# Mutating a minibinder against a cyanobacterial alpha/beta hydrolase

The target is an alpha/beta hydrolase from Cyanophyceae, possibly just one domain of it.

Target sequence: MKTVVRSSLGVGVAVLIASSQAIAAERVIFKYKILRESLSVPELTTFAQTGEVSNNLQTYLRLSRQNPETVRRTLTQPIKVDPILLDRVLNSPLGNGLLDQLGQAIQTPRGGAERQALRAALALSASGDGSISVLEILQNYPTQEVVLDGDRIEVAYRRLNELVDRLRNPLGQILR

Starting binder: SILEMFRAMLATIDDPRFRKAFSDTLKNLEKAVAKGDGDEIWDYSIILGVIYYEYGKKKAADAAAQ

Folding the sequences together gives this model.
């Protein structure tokens, strides 16, 4: 009985598990004008979850003159999103514009391909509990390093949250 | 104007759920234009576009099922 399903799904699952180890970011490069500071994802995760500021992060925040609690709130602010709604928006012609706007704040190390990387990171971030955060996008970003533009991320994420809030009722109404 | 364009699009929607969603969202866009709220104008215009895109997909699916 189980053998037919086993052969198809087993191969697909094994490929996905192996691929997931290769697509998670290990370091975040905080960018502020010419300042660039590389932080490990665990260091950033500890700060986001507890408010504890490592020595390296404290130096970055001081030099960039950013408020630690504002940065923490930006990283952790949840956006509740139905994964079906997210899929429909991102695959519509309008989704590319949204990905490009977010891509100005969250970038690949060399530049380029931000649209594809963000689509993958957003899909992974939303697939668990229907909630996404900047921290999750960074954790799921499919390169070893990801660049975060400290001047742009708070505004970009606030605008995304407002759009998600406004689309929830009308799209929920038509997708039943 | 952009409002006239969306009103013309509304007139083409014959599915009651899509028409209501589009009409309600268009009312919000009209309020945003009256206030001059650029962020709301942008967001509601996007949402209207997504509703219309999904309506087109539904129409195509309904036609294929016949």
């Amino acid at each position: 009985m189980k053998t037919v399903v086993r052969s198809s799904l087993g191969v697909g699952v094994a490929v996905l598990i192996a691929s997931s180890q290769a697509i998670a970011a290990e370091r975040v490069i905080f960018k502020y004008k010419i300042l660039r500071e590389s932080l490990s994802v665990p260091e950033l995760t500890t700060f986001a979850q507890t408010g504890e500021v490592s020595n390296n992060l404290q130096t970055y925040l001081r030099l960039s003159r950013q408020n630690p609690e504002t940065v923490r709130r930006t990283l952790t602010q949840p956006i509740k999103v139905d994964p079906i709604l997210l899929d429909r928006v991102l695959n519509s012609p309008l989704g590319n514009g949204l990905l490009d706007q977010l891509g100005q704040a969250i970038q690949t190390p060399r530049g380029g391909a931000e649209r594809q990387a963000l689509r993958a990171a957003l899909a992974l971030s939303a697939s668990g509990d229907g909630s996404i955060s900047v921290l999750e996008i960074l954790q799921n970003y499919p390169t070893q390093e990801v660049v975060l533009d400290g001047d742009r991320i708070e505004v970009a994420y606030r605008r995304l949250n407002e759009l998600v809030d406004r689309l929830r009722n009308p799209l929920g109404q038509i997708l039943r | 104007s952009i409002l006239e364009m969306f009103r013309a699009m509304l007139a083409t929607i014959d599915d009651p759920r899509f028409r209501k969603a589009f009409s309600d969202t268009l009312k919000n866009l009209e309020k945003a234009v009256a206030k001059g709220d650029g962020d709301e104008i942008w967001d509601y215009s996007i949402i209207l576009g997504v509703i219309y895109y999904e309506y087109g997909k539904k129409k195509a699916a309904d036609a294929a099922a016949q």

Every structure and every effect on binding here is a computational prediction, not a measurement.

## I47T/I51N

Does I47T/I51N damage binding to the target? It does; predicted binding suffers badly.

In the parent sequence, binder I47 nestles among target L163, R166, L167 and P170, while I51, a turn further along the binder's third helix, rests against target I174. The mutant cannot be placed reliably on the target. Both replacements are smaller and more polar, which probably suits this greasy surface poorly.

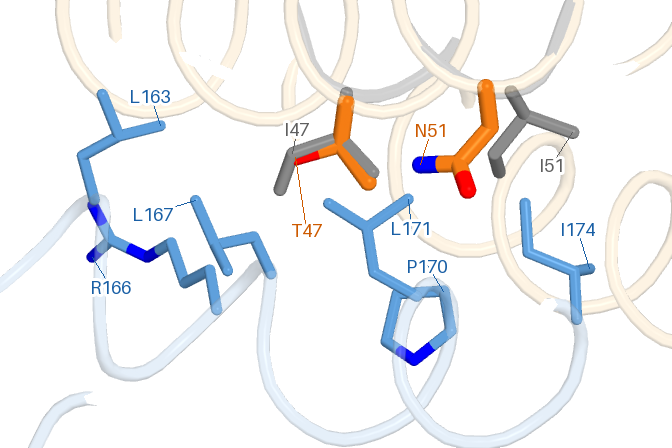
I47T/I51N overlaid on the parent's pose near target L163, R166, L167, P170 and I174, with old side chains gray, new ones orange and target residues blue. Only one of the repeated predictions is pictured each time, with dashes for its possible hydrogen bonds; a bond that most other predictions lack is treated as absent in the text.

## D39T/I47L

D39T/I47L and the parent sequence bind about equally: true or false? False; the mutant is predicted to bind far worse.

Binder D39 forms a salt bridge with target R159, which neutral threonine cannot preserve. Leucine keeps position 47 hydrophobic but branches at a different carbon, so it may fit differently between target L163 and P170. No convincing complex emerges, and either mutation could be responsible.

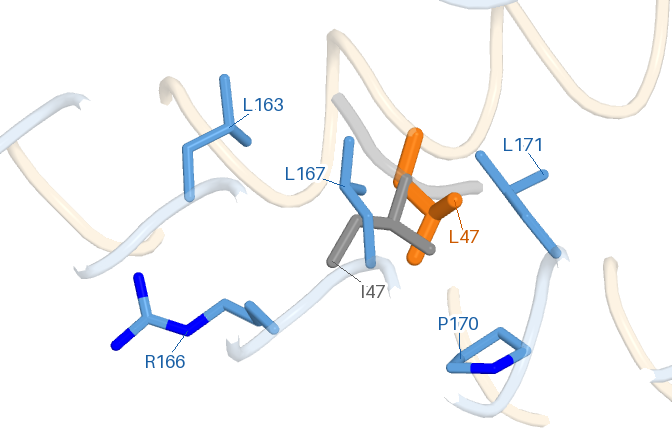
I47L beside target L163, R166, L167, P170 and L171.

## I47L/Y53M

How does binding shift, if at all, with I47L/Y53M? The prediction shifts steeply downward.

Binder Y53 lies against target S92 and P93, and methionine gives up the flat ring that pairs well with proline. The mutant's placement is uncertain. I47L has now fared badly with different partners, which suggests that isoleucine's shape matters, though each partner could be harmful too.

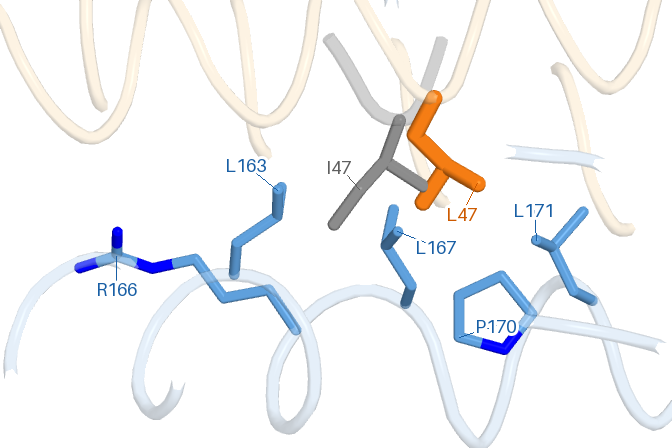
I47L among target L163, R166, L167, P170 and L171.

## R17W/K57E

With R17W/K57E, does binding drop? Yes, the computed binding drops sharply.

R17, on the binder's second helix, hydrogen-bonds to the backbone of target I174 and R176, and rigid tryptophan is unlikely to mimic that reach. Binder K57 sits near the similarly charged target R88, so glutamate looks helpful on paper. With no trustworthy bound structure, any such benefit stays hidden.

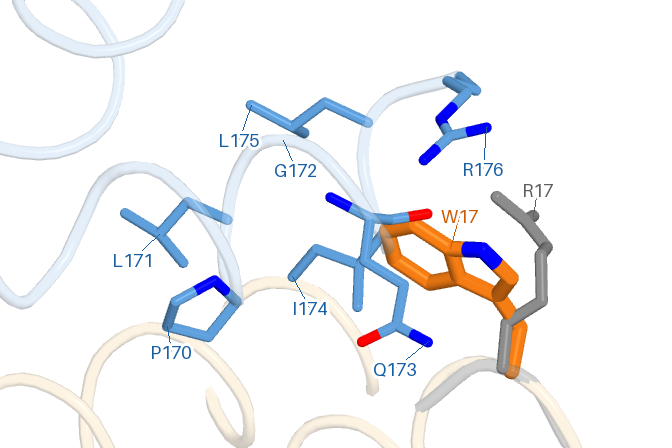
R17W overlaid on the parent's pose, beside the target stretch from P170 to R176.

## A21H/Y44L

Could A21H/Y44L give the binder a tighter hold? No, the modelled hold is much looser.

The small binder A21 touches target P170, and binder Y44 leans on target R166. Histidine may crowd the proline, while leucine removes an aromatic face that suits arginine. These remain inferences, because the mutant finds no dependable position on the target.

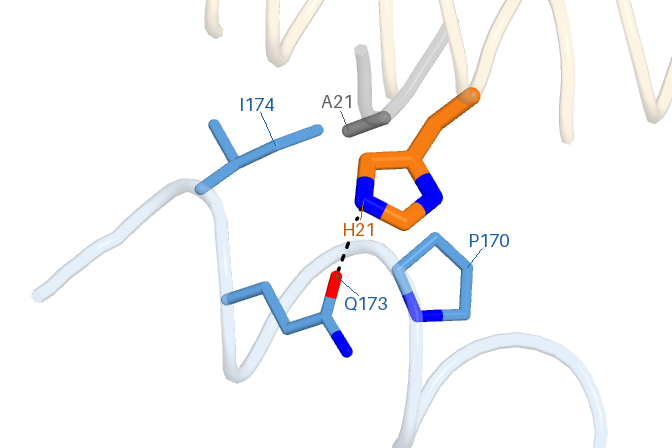
A21H beside target P170, Q173 and I174.

## E40R/E54D

Does E40R/E54D undermine what the parent sequence already does well? Yes, it is predicted to undermine binding severely.

Binder E40 pairs with target R166, and binder E54 pairs with target R88 while also packing against it and I174. The mutant has no clear docking arrangement. Arginine at 40 would turn attraction into repulsion, and aspartate at 54 keeps the charge but may fall short of its partners.

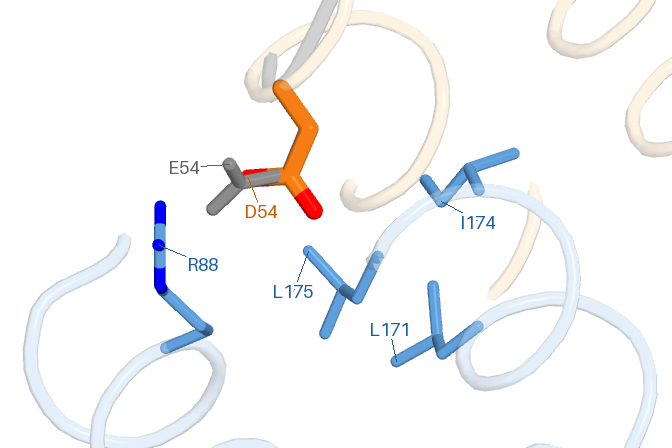
E54D overlaid on the parent's pose near target R88, L171, I174 and L175.

## D39P/I47N

Is D39P/I47N damaging to binding? It is; predicted binding suffers heavily.

Proline removes binder D39's salt bridge to target R159 and constrains the backbone near the start of the third helix. Asparagine brings a polar amide to the spot where binder I47 meets target L163 and L167. Either could explain why no credible complex forms.

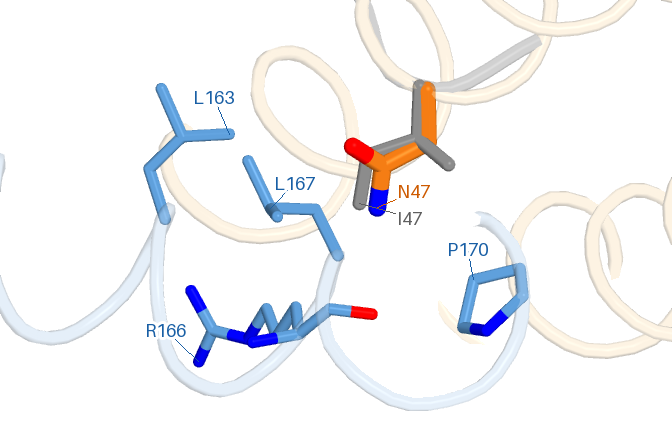
I47N overlaid on the parent's pose near target L163, R166, L167 and P170.

## A21K/V50A

True or false: A21K/V50A binds about as well as the parent sequence? False; it is expected to bind much worse.

Binder V50 contacts target L171, and trimming it to alanine probably leaves a gap. Lysine puts a long, charged chain where binder A21 meets target P170. The mutant's placement is unresolved, but like A21H it raises the suspicion that position 21 has little room.

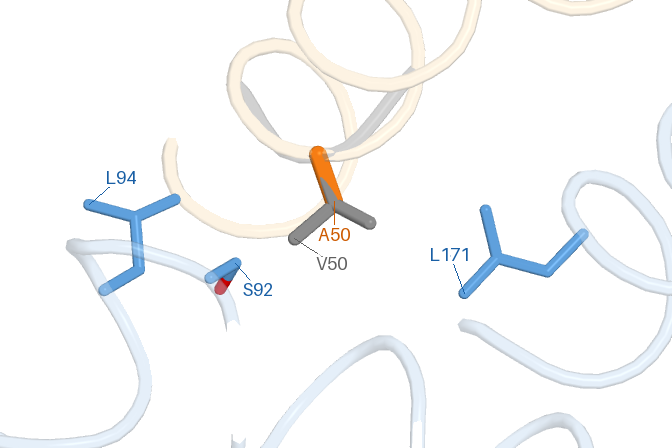
V50A overlaid on the parent's pose near target S92, L94 and L171.

## D43Q/E54Y

Which way does binding move, if at all, with D43Q/E54Y? In the prediction it moves a long way down.

Binder D43 forms salt bridges with target R159 and R166 and packs against L163, although the acidic target E162 is also close. Glutamine gives up those bridges, and tyrosine at 54 gives up the one to target R88. The complex becomes uncertain, plausibly because charge pairing goes at both ends of the helix.

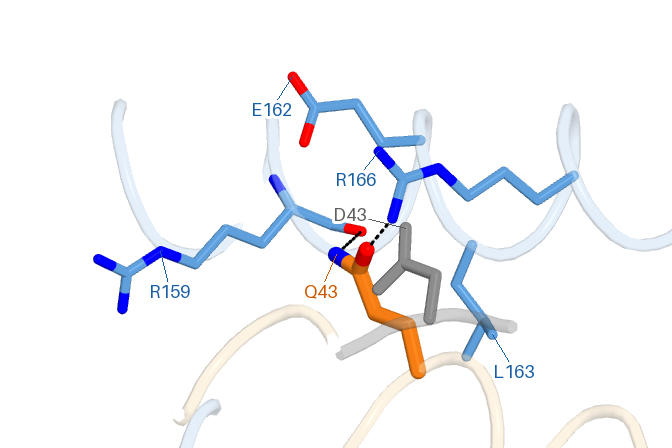
D43Q beside target R159, E162, L163 and R166.

## R17Q/E54K

Does binding fall with R17Q/E54K? Yes, predicted binding falls steeply.

Glutamine is shorter than binder R17 and may not reach the backbone of target I174 and R176. Lysine at 54 replaces a salt bridge with a positive charge facing target R88, where binder K57 already supplies one. No reliable bound structure is available to show which matters more.

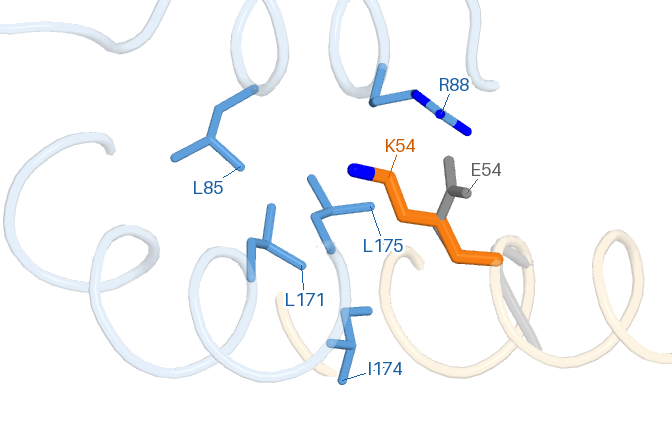
E54K overlaid on the parent's pose near target L85, R88, L171, I174 and L175.

## A21E/Y44D

Might A21E/Y44D tighten the binder's grip? No, the computed grip is far looser.

Aspartate at 44 could in principle attract target R166, but it loses the broad surface that binder Y44 lays against that residue. Glutamate is another larger, polar replacement for binder A21 beside target P170. The mutant fails to settle on the target, suggesting that extra acid is no substitute for fit.

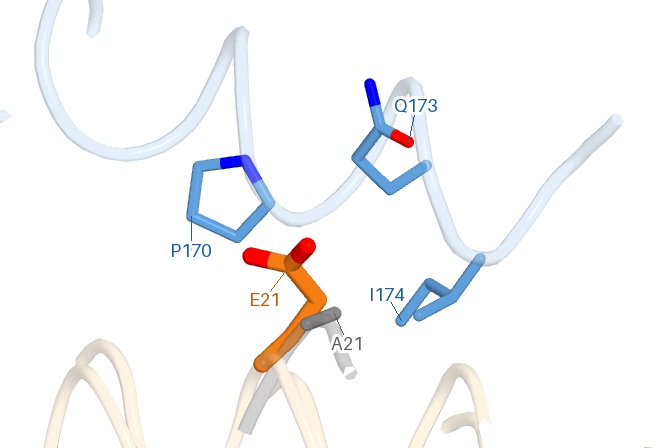
A21E beside target P170, Q173 and I174.

## D43F/I46F

Does D43F/I46F erode the parent sequence's binding? Yes, it is predicted to erode it greatly.

Binder I46 rests against target L163, and phenylalanine keeps that position hydrophobic while enlarging it. At 43, the same ring abolishes the charge that engages target R159 and R166. The mutant cannot be positioned with confidence. As with D43Q, the lost salt bridges are a likely cause, so this says little about F46 itself.

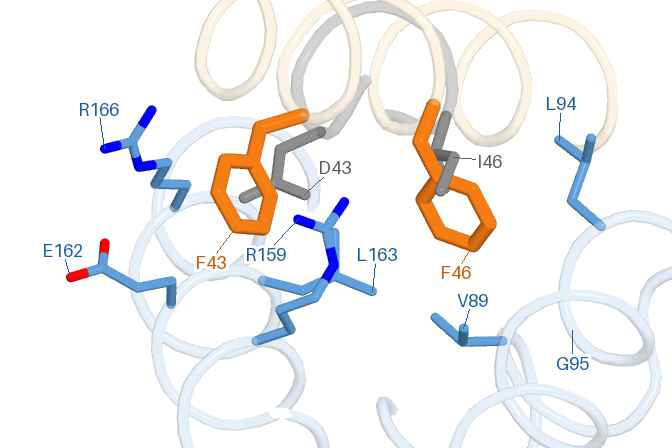
D43F/I46F near target V89, L94, G95, R159, E162, L163 and R166.

## W42Y/V50L

Does W42Y/V50L harm binding to the target? It doesn't; predicted binding improves.

Binder W42 only grazes target Q101 and R159, whereas Y42 packs against Q101. Binder L50 keeps valine's contact with target L171 and also reaches L94. The longer side chain probably fills space among these leucines, consistent with the poor showing of the mutant carrying V50A, though the gain cannot be assigned to either mutation alone. Both are kept, and this mutant becomes the parent sequence.

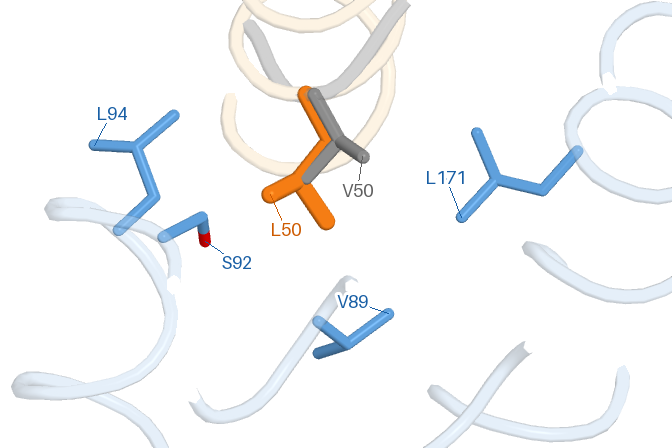
V50L beside target V89, S92, L94 and L171.

## E40Q/I47D

E40Q/I47D binds about as well as the new parent sequence: true or false? False; its predicted binding is far worse.

Glutamine neutralizes binder E40, the partner of target R166. Aspartate at 47 would be close to that arginine too, but it would also sit against target L163, L167 and P170, where burying a charge is likely costly. No convincing complex remains, as with every other mutant that replaces I47.

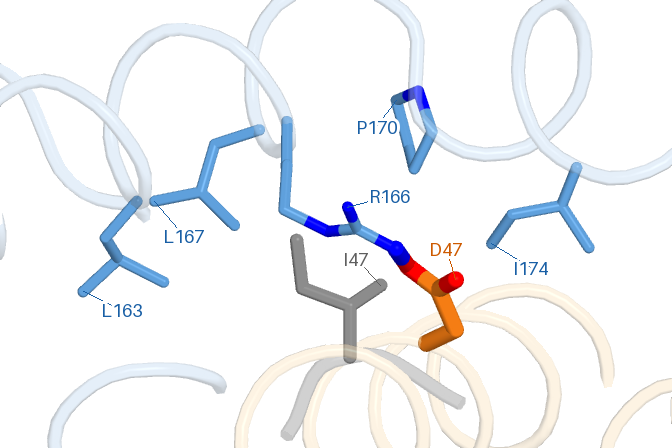
I47D beside target L163, R166, L167, P170 and I174.

## R19K/I46F

How does R19K/I46F shift binding, if at all? The prediction shifts upward.

Neither arginine nor lysine at binder position 19 makes lasting contact with the target. In the current parent sequence, binder I46 merely brushes target L94, while F46 packs against both L94 and L163. Binder E54 loses its packing against target R88 but keeps the salt bridge.

The ring spanning those leucines is the likelier source of the gain, although R19K is not tested separately. This also points toward D43F as the trouble in D43F/I46F, with the caveat that the parent sequence has changed since then. Both mutations are kept.

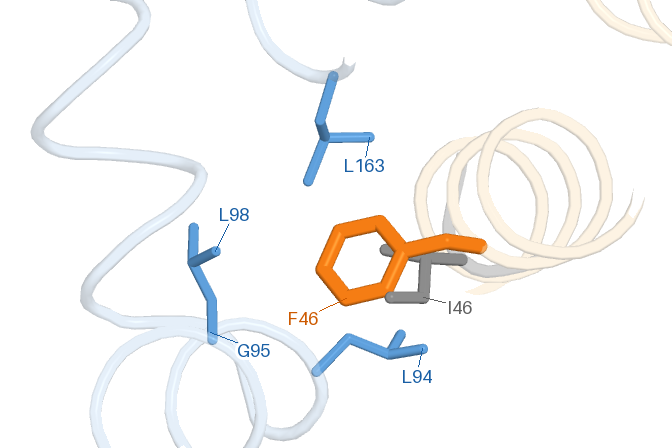
I46F beside target L94, G95, L98 and L163.

## The resulting binder

The best design carries R19K/W42Y/I46F/V50L. It is predicted to bind far better than the starting binder, and its interface is modelled with confidence.

Final sequence: SILEMFRAMLATIDDPRFKKAFSDTLKNLEKAVAKGDGDEIYDYSFILGLIYYEYGKKKAADAAAQ

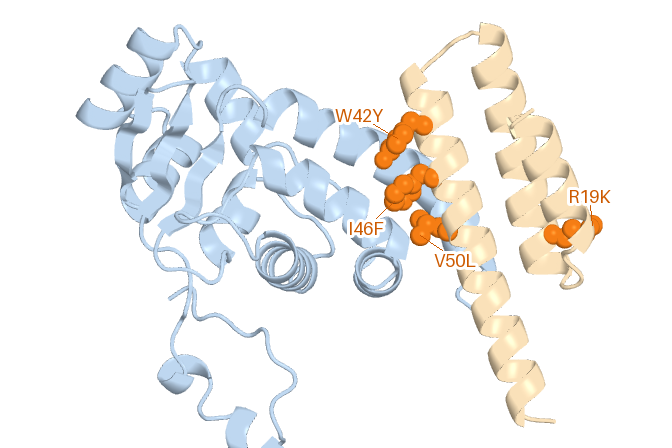
The whole final complex, with the target pale blue, the binder pale orange and side chains that differ from the start as orange spheres.

## What does this target want from a binder?

The predictions favor a helix with a hydrophobic middle and acidic residues at either end. In the middle, binder F46 covers target L94 and L163, and L50 meets target V89, L94 and L171, so larger nonpolar side chains appear welcome at both positions. Isoleucine is favored at 47, against target L163, R166, L167 and P170, and at 51, against target I174.

The acids answer the target's arginines: binder D39 and D43 pair with R159, E40 and D43 with R166, and E54 with R88. Around the edge, binder Y42 hydrogen-bonds to target Q101, Y44 lies against R166, and Y53 covers S92 and P93. From the second helix, binder F18 contacts target I174 and the small A21 fits against P170.

The predictions disfavor neutralizing, reversing or shortening those acids, putting polar groups in the hydrophobic middle, shrinking position 50, enlarging position 21, and replacing R17, Y44, Y53 or I47, the last even with leucine. Because the mutations always come in pairs, each of these warnings is an inference from combined effects.